User: The target is an allene oxide cyclase barrel-like domain-containing protein from bacteria.

Target sequence: MRRFLFFTRHTFVIAYALSIAACALEEPHTLITIADARVDKAQFIDTGESGDSVGDILAFDQPLLDTQKQKIGTNSGTCIRTRVGHSFQCQWTLSLEDGSIQVAGRELDQGASGISIVGGTGKYAGITGEMESVNNNDGTFTQTLRYWLR

Starting minibinder: QEEKEIIQELAQKIVKEANKMVREFAKSGENNEETAKEFFEKAYEKLLKILREFAPENDLSPEDLENLEDFIAYRLSYLYNKFQARLKRQQ

Backbone model:
């Protein structure tokens, strides 16, 4: 009986410590968005020959959707072609109801791209984390953010 | 990871061929909206033929084959949209 109660007190102290450690190792927030380039096509600034060239610029201002295809904001920014048929160097803003998230990095023409979260405003002030951008090859991009605040 | 390297090499071949075809079309003298649409449809068929000739010899999975077909469509859509933007600026 006494040993059981003493073990219960030590178990409670250990559980409290684990709860504090779990809070310090909190899972990132996840936000899944869909950038819809079909509605407002990117503006191309053709800096050279026809076809794809290094230095070509895309400027875009497109709807940002949730997983239920409801508009939740806009996805706006620019990319510069750095490697023909392979990648762009990009920076853009996800503008949402209560703030914005700024991202930058290398966007691949094919597959998934790892994109840095470089800052935020409003609700997202102090944001850290990263974004995966996946080209769905249908004119849309699935942008999955994993982030912490502060 | 031999399969991943083969897929990347084939994708690069598709990129080079598509870009070459578009540049040749842009220099032709028939570069209006109607001829562009027909050109890009034929370019799609040609690139699919290239993929189909290489796929059996390289033992590509059905998923990899589908991804490369989607890449061809994306690549040509990108080039088509860029070509249309160029036409609008020249008018």
């Amino acid at each position: 009986m006494r040993r059981f109660l003493f073990f219960t007190r030590h178990t409670f102290v250990i559980a409290y410590a684990l709860s504090i450690a779990a809070c310090a190792l909190e899972e990132p927030h996840t936000l899944i968005t869909i950038a819809d380039a079909r509605v407002d096509k990117a503006q191309f600034i053709d800096t050279g020959e026809s076809g794809d060239s290094v230095g070509d610029i895309l400027a875009f201002d497109q709807p940002l959707l949730d997983t239920q295809k409801q508009k939740i904001g806009t996805n706006s920014g620019t990319c510069i072609r750095t490697r023909v048929g392979h990648s762009f160097q990009c920076q853009w803003t996800l503008s949402l109801e209560d703030g914005s998230i700024q991202v930058a990095g290398r966007e691949l023409d094919q597959g998934a791209s790892g994109i840095s979260i470089v800052g935020g405003t409003g609700k997202y002030a102090g944001i850290t984390g990263e974004m995966e951008s996946v080209n769905n090859n249908d004119g849309t991009f699935t942008q999955t953010l994993r982030y912490w605040l502060r | 990871q031999e399969e991943k390297e083969i897929i990347q090499e084939l994708a690069q071949k598709i990129v080079k061929e598509a870009n070459k075809m578009v540049r040749e079309f842009a220099k032709s003298g028939e570069n209006n909206e109607e001829t562009a649409k027909e050109f890009f449809e034929k370019a799609y068929e040609k690139l699919l033929k290239i993929l189909r000739e290489f796929a059996p010899e390289n033992d590509l999975s059905p998923e990899d084959l589908e991804n490369l077909e989607d890449f061809i469509a994306y690549r040509l859509s990108y080039l088509y949209n860029k070509f249309q933007a160029r036409l609008k600026r020249q008018q």

All structures and binding effects here are computed predictions, not measurements.

What do the binder mutations A26→L and R75→L do together?

Advisor: Predicted affinity decreases sharply. A26 only grazes target S50, while R75 forms salt bridges with target D52 and D109. Leucine cannot make these polar contacts, but the mutant has no reliable placement, and either mutation could be responsible.

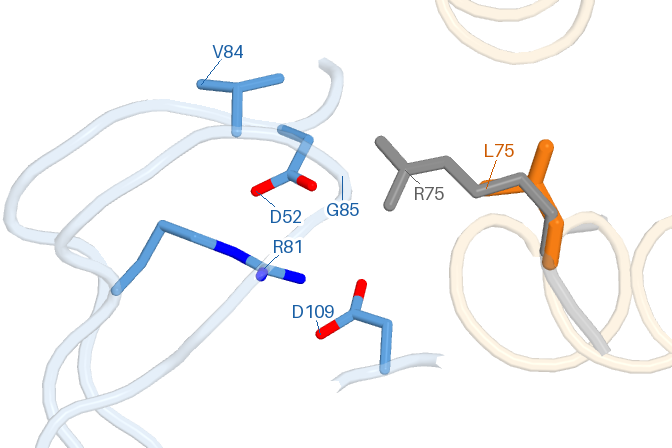
R75→L is overlaid on the baseline pose near target D52, R81 and D109, with the old side chain gray, the new orange and target residues blue. Dashes in these pictures mark polar contacts in a single prediction; some don't hold up in repeat predictions, and the text doesn't count them.

User: What about N81→E with Q84→S?

Advisor: The pair decreases predicted affinity. Binder N81 rests against target F44, and Q84 has no stable contact. A charge beside that aromatic ring may be unwelcome, though the new pose is uncertain and the two effects cannot be separated.

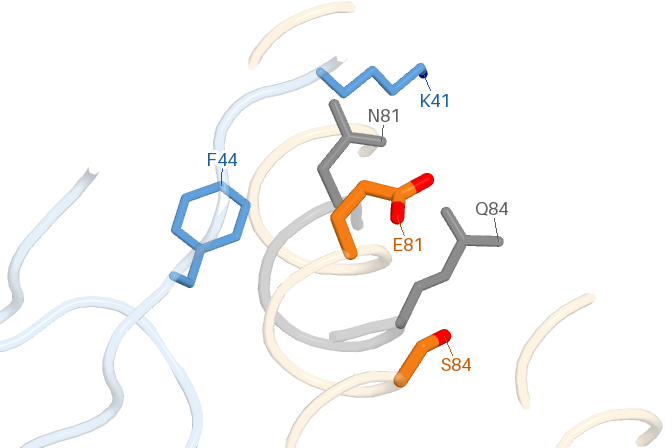
N81→E and Q84→S are shown with target K41 and F44.

User: And N19→D?

Advisor: There is a large decrease in predicted affinity. N19, in the binder's first helix, hydrogen-bonds to the backbone of target D52. The mutant's pose is unresolved, but aspartate removes a hydrogen-bond donor and probably repels this acidic loop.

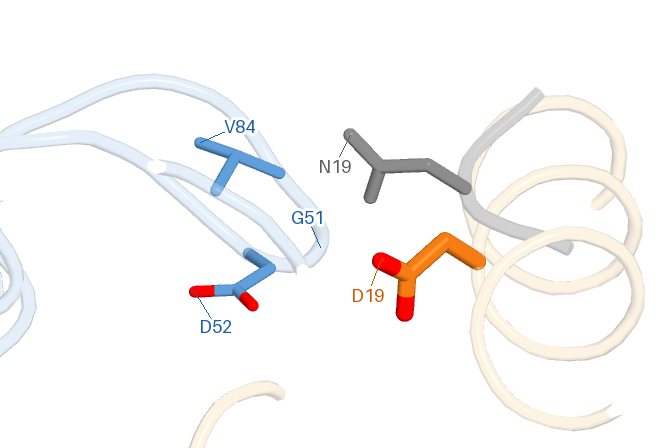
N19→D is shown with target G51, D52 and V84.

User: How does R23→V fare?

Advisor: Predicted affinity decreases. R23 forms a salt bridge with target E49 and hydrogen-bonds to S53 and the backbone of S50 and D52. Short, nonpolar valine can replace none of this, which may be why no dependable pose emerges.

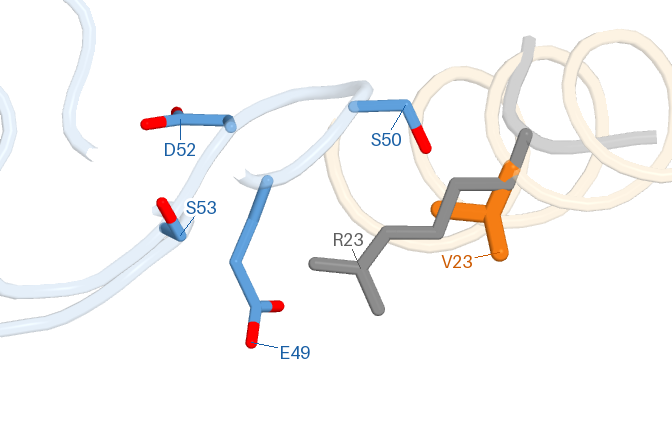
R23→V is shown with target E49, S50, D52 and S53.

User: What happens with A85→D?

Advisor: It decreases predicted affinity. A85 just brushes target F44, whereas aspartate packs against it and hydrogen-bonds to its backbone. Meanwhile, binder R86 stops packing against target S50. That loss, or the cost of partly burying a charge, may outweigh the added bond.

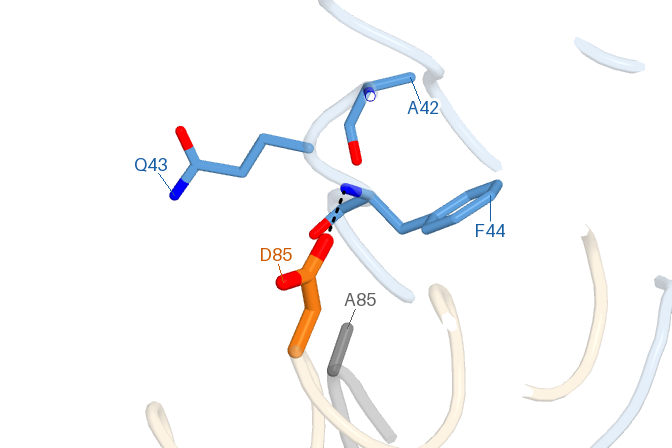
A85→D is shown with target A42, Q43 and F44.

User: And F71→L?

Advisor: Predicted affinity decreases steeply. F71, in the binder's third helix, lies against target Q110. Leucine is also hydrophobic, so the ring's size and flat face probably matter, although the mutant cannot be placed with confidence.

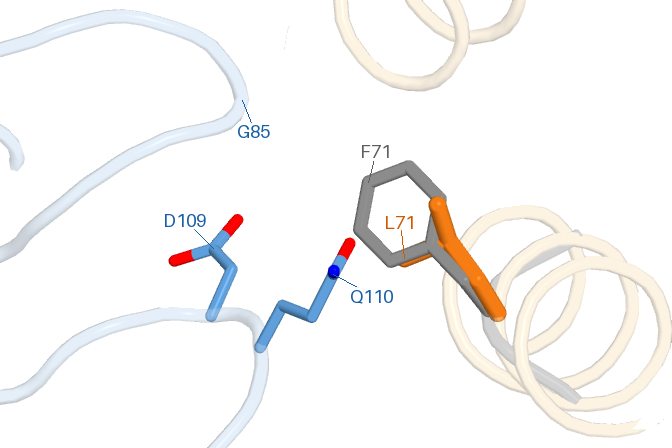
F71→L is overlaid on the baseline pose near target G85, D109 and Q110.

User: What about R75→M with R86→A?

Advisor: Together they greatly decrease predicted affinity, leaving the pose uncertain. Methionine cannot keep R75's salt bridges to target D52 and D109. Alanine cannot keep R86's salt bridge to target D46 or its hydrogen bonds to G48 and S50. Either loss could contribute.

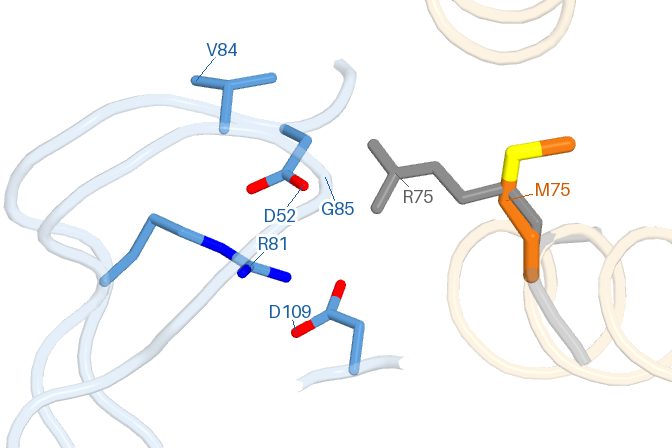
R75→M is overlaid on the baseline pose near target D52, R81 and D109.

User: What does Y78→Q do?

Advisor: The predicted decrease in affinity is large. Y78 nestles against target F44, D52 and F88. Glutamine probably lacks the broad surface needed to cover this partly aromatic patch, and the mutant finds no convincing pose.

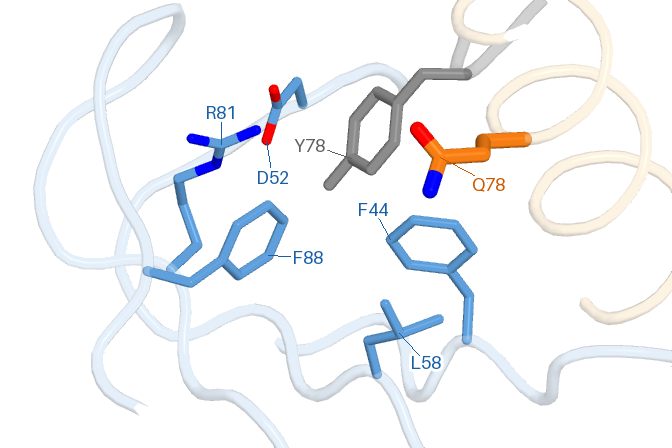
Y78→Q is shown with target F44, D52, L58 and F88.

User: And Y74→F?

Advisor: Predicted affinity increases, making this mutant the baseline. Y74 lies against target D109 and N135, and phenylalanine keeps the D109 contact. Elsewhere, binder Y78 gains a hydrogen bond to target D56, N67 gains a backbone hydrogen bond with target Q110, and R86 packs against target D46. The hydroxyl has no evident bonding partner, so removing it may let the helix settle better.

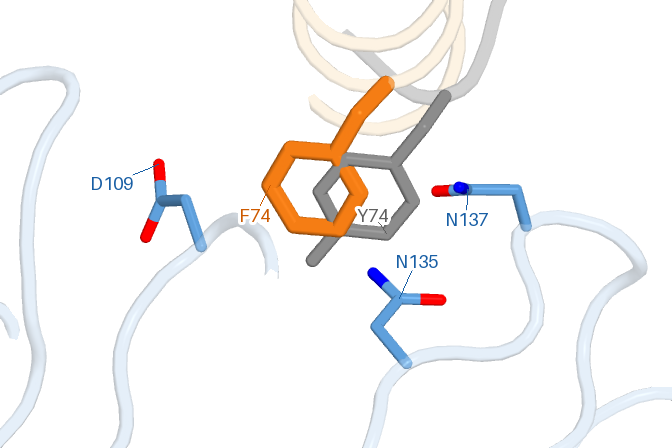
Y74→F is shown with target D109, N135 and N137.

User: How about R23→E with F71→H?

Advisor: This combination decreases predicted affinity heavily, and its pose is unreliable. Glutamate puts a negative charge where R23 pairs with target E49. Histidine is smaller and more polar than F71, which now contacts target G85 and Q110. Both are plausible causes.

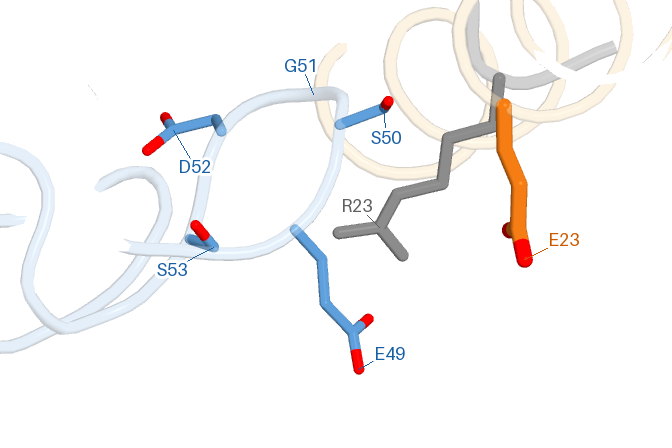
R23→E is shown with target E49, S50, D52 and S53.

User: What does R75→Y do?

Advisor: It increases predicted affinity and joins Y74→F in the baseline. Arginine bridges to target D52 and D109 but sits near the positive target R81. Tyrosine still packs against target D52 and G85, and hydrogen-bonds to D52. Binder K82 gains packing with target D46, while N19 loses some packing and Y78 loses its bond to target D56. The salt bridges thus appear dispensable. Tyrosine may suit because it avoids repulsion while keeping a polar link to D52, which leucine and methionine cannot offer.

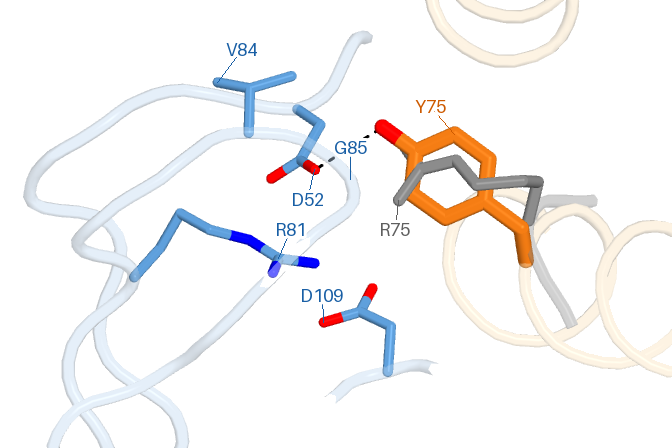
R75→Y is shown with target D52, R81, G85 and D109.

User: And A36→V with D70→G?

Advisor: Predicted affinity increases, so both are carried forward. Position 36, in the binder's second helix, has no lasting target contact either way. D70 packs against target N137, which glycine only skims. Binder R86 gains packing with target E49 and S50, but R23 loses its salt bridge, and N81 and K82 lose some packing. These shifts do not clearly explain the gain, and neither mutation can be credited alone.

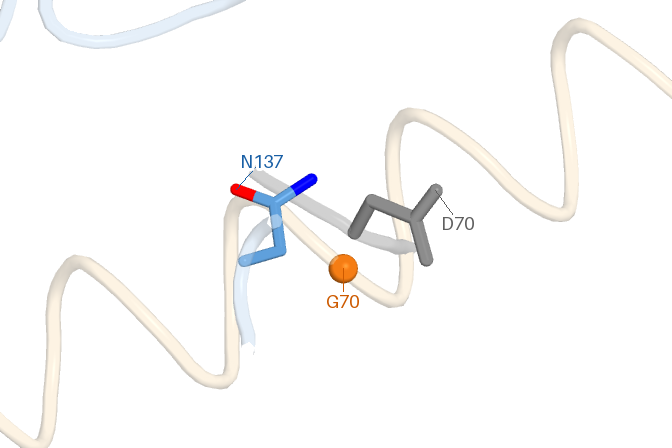
D70→G is shown with target N137.

User: What about R89→K?

Advisor: Predicted affinity is essentially unchanged, so the baseline stands. R89 hydrogen-bonds to the backbone of target F44, while lysine only brushes F44 and I45. That bond, near the binder's end, seems to add little.

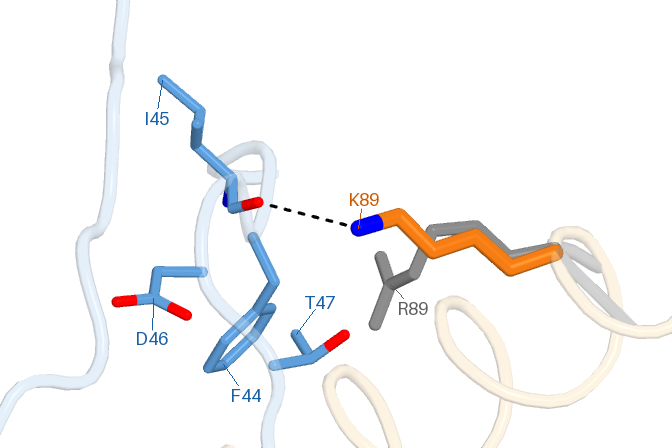
R89→K is shown with target F44, I45, D46 and T47.

User: And E3→V?

Advisor: It makes no appreciable difference to predicted affinity and is not kept. Neither side chain has a stable target contact. Binder R86 loses a hydrogen bond to the backbone of target E49, apparently at little cost.

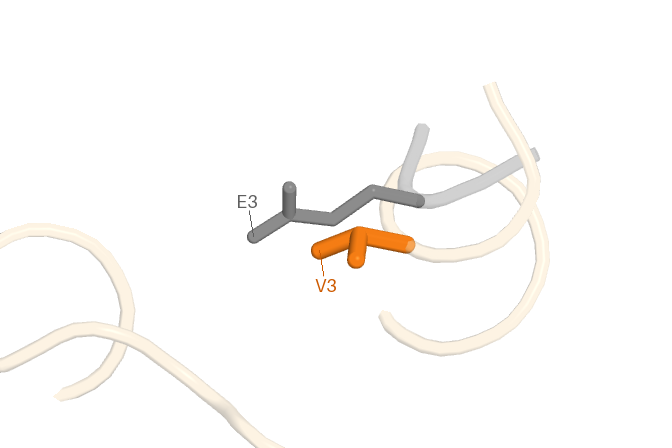
E3→V is shown, with no target residue close enough to draw.

User: How does N81→M fare?

Advisor: Predicted affinity holds level, and asparagine stays. Binder N81 now only grazes target K41 and F44. Methionine packs against F44, a reasonable hydrophobic match that brings no clear benefit.

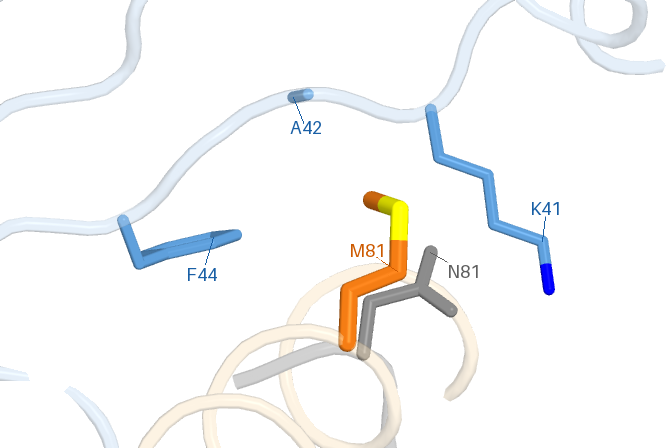
N81→M is shown with target K41, A42 and F44.

User: What about N67→S?

Advisor: Predicted affinity hardly moves, and the baseline is retained. Both small polar side chains make only glancing contact with target N137, suggesting a peripheral position.

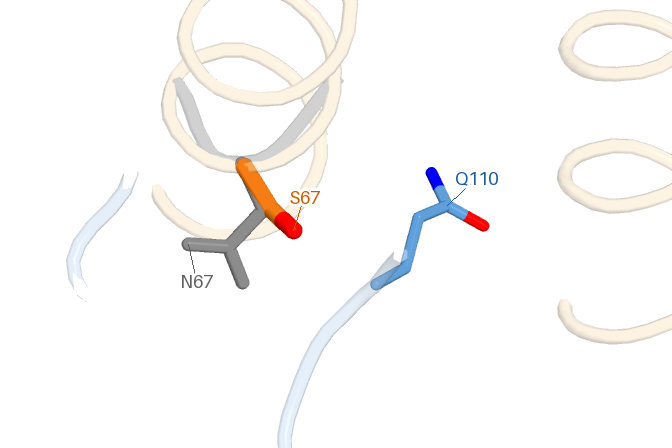
N67→S is shown with target Q110.

User: And K82→L?

Advisor: Predicted affinity stays about the same, so lysine remains. K82 packs against target F44, G51 and D56, forms a salt bridge with D56, and hydrogen-bonds to E49, G51 and S53. Leucine gives up the polar bonds and packs against F44, D46 and D56. Binder R23 regains its salt bridge, N81 gains packing and R86 bonds to the backbone of target D46, while F74, R86 and R89 lose contacts. These exchanges may roughly cancel.

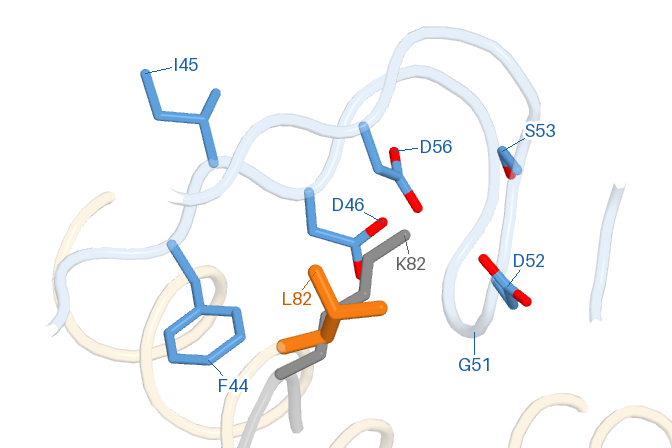
K82→L is shown with target F44, D46, G51, S53 and D56.

User: Which design comes out best, and what does this target want?

Advisor: The best carries A36→V, D70→G, Y74→F and R75→Y. Its predicted affinity is far above the starting design's, and its modelled interface is confident.

Final sequence: QEEKEIIQELAQKIVKEANKMVREFAKSGENNEETVKEFFEKAYEKLLKILREFAPENDLSPEDLENLEGFIAFYLSYLYNKFQARLKRQQ

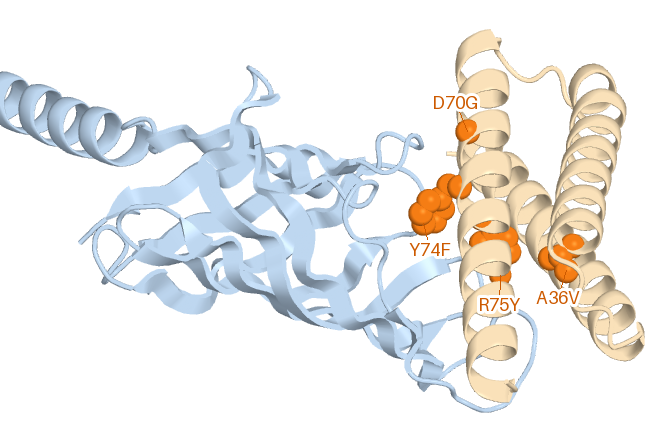
The final complex shows the target in pale blue, the binder in pale orange and the mutated side chains as orange spheres.

The predictions favor aromatic side chains along the binder's third helix: F71 against target D109 and Q110, F74 against D109 and N135, Y75 bonding to D52, and Y78 covering F44, L58 and F88. From the first helix, they favor the hydrogen-bond donors N19 and R23 facing the backbone of the target's acidic loop around D52. Binder V15, L79 and R86 also contact the target, but their individual importance is untested.

Binder position 82 accepts lysine or leucine, and positions 3, 67, 81 and 89 each tolerate a substitution without gain. The predictions argue against acidic residues at 19 or 85, a short nonpolar side chain at 23, and loss of the ring at 71 or 78.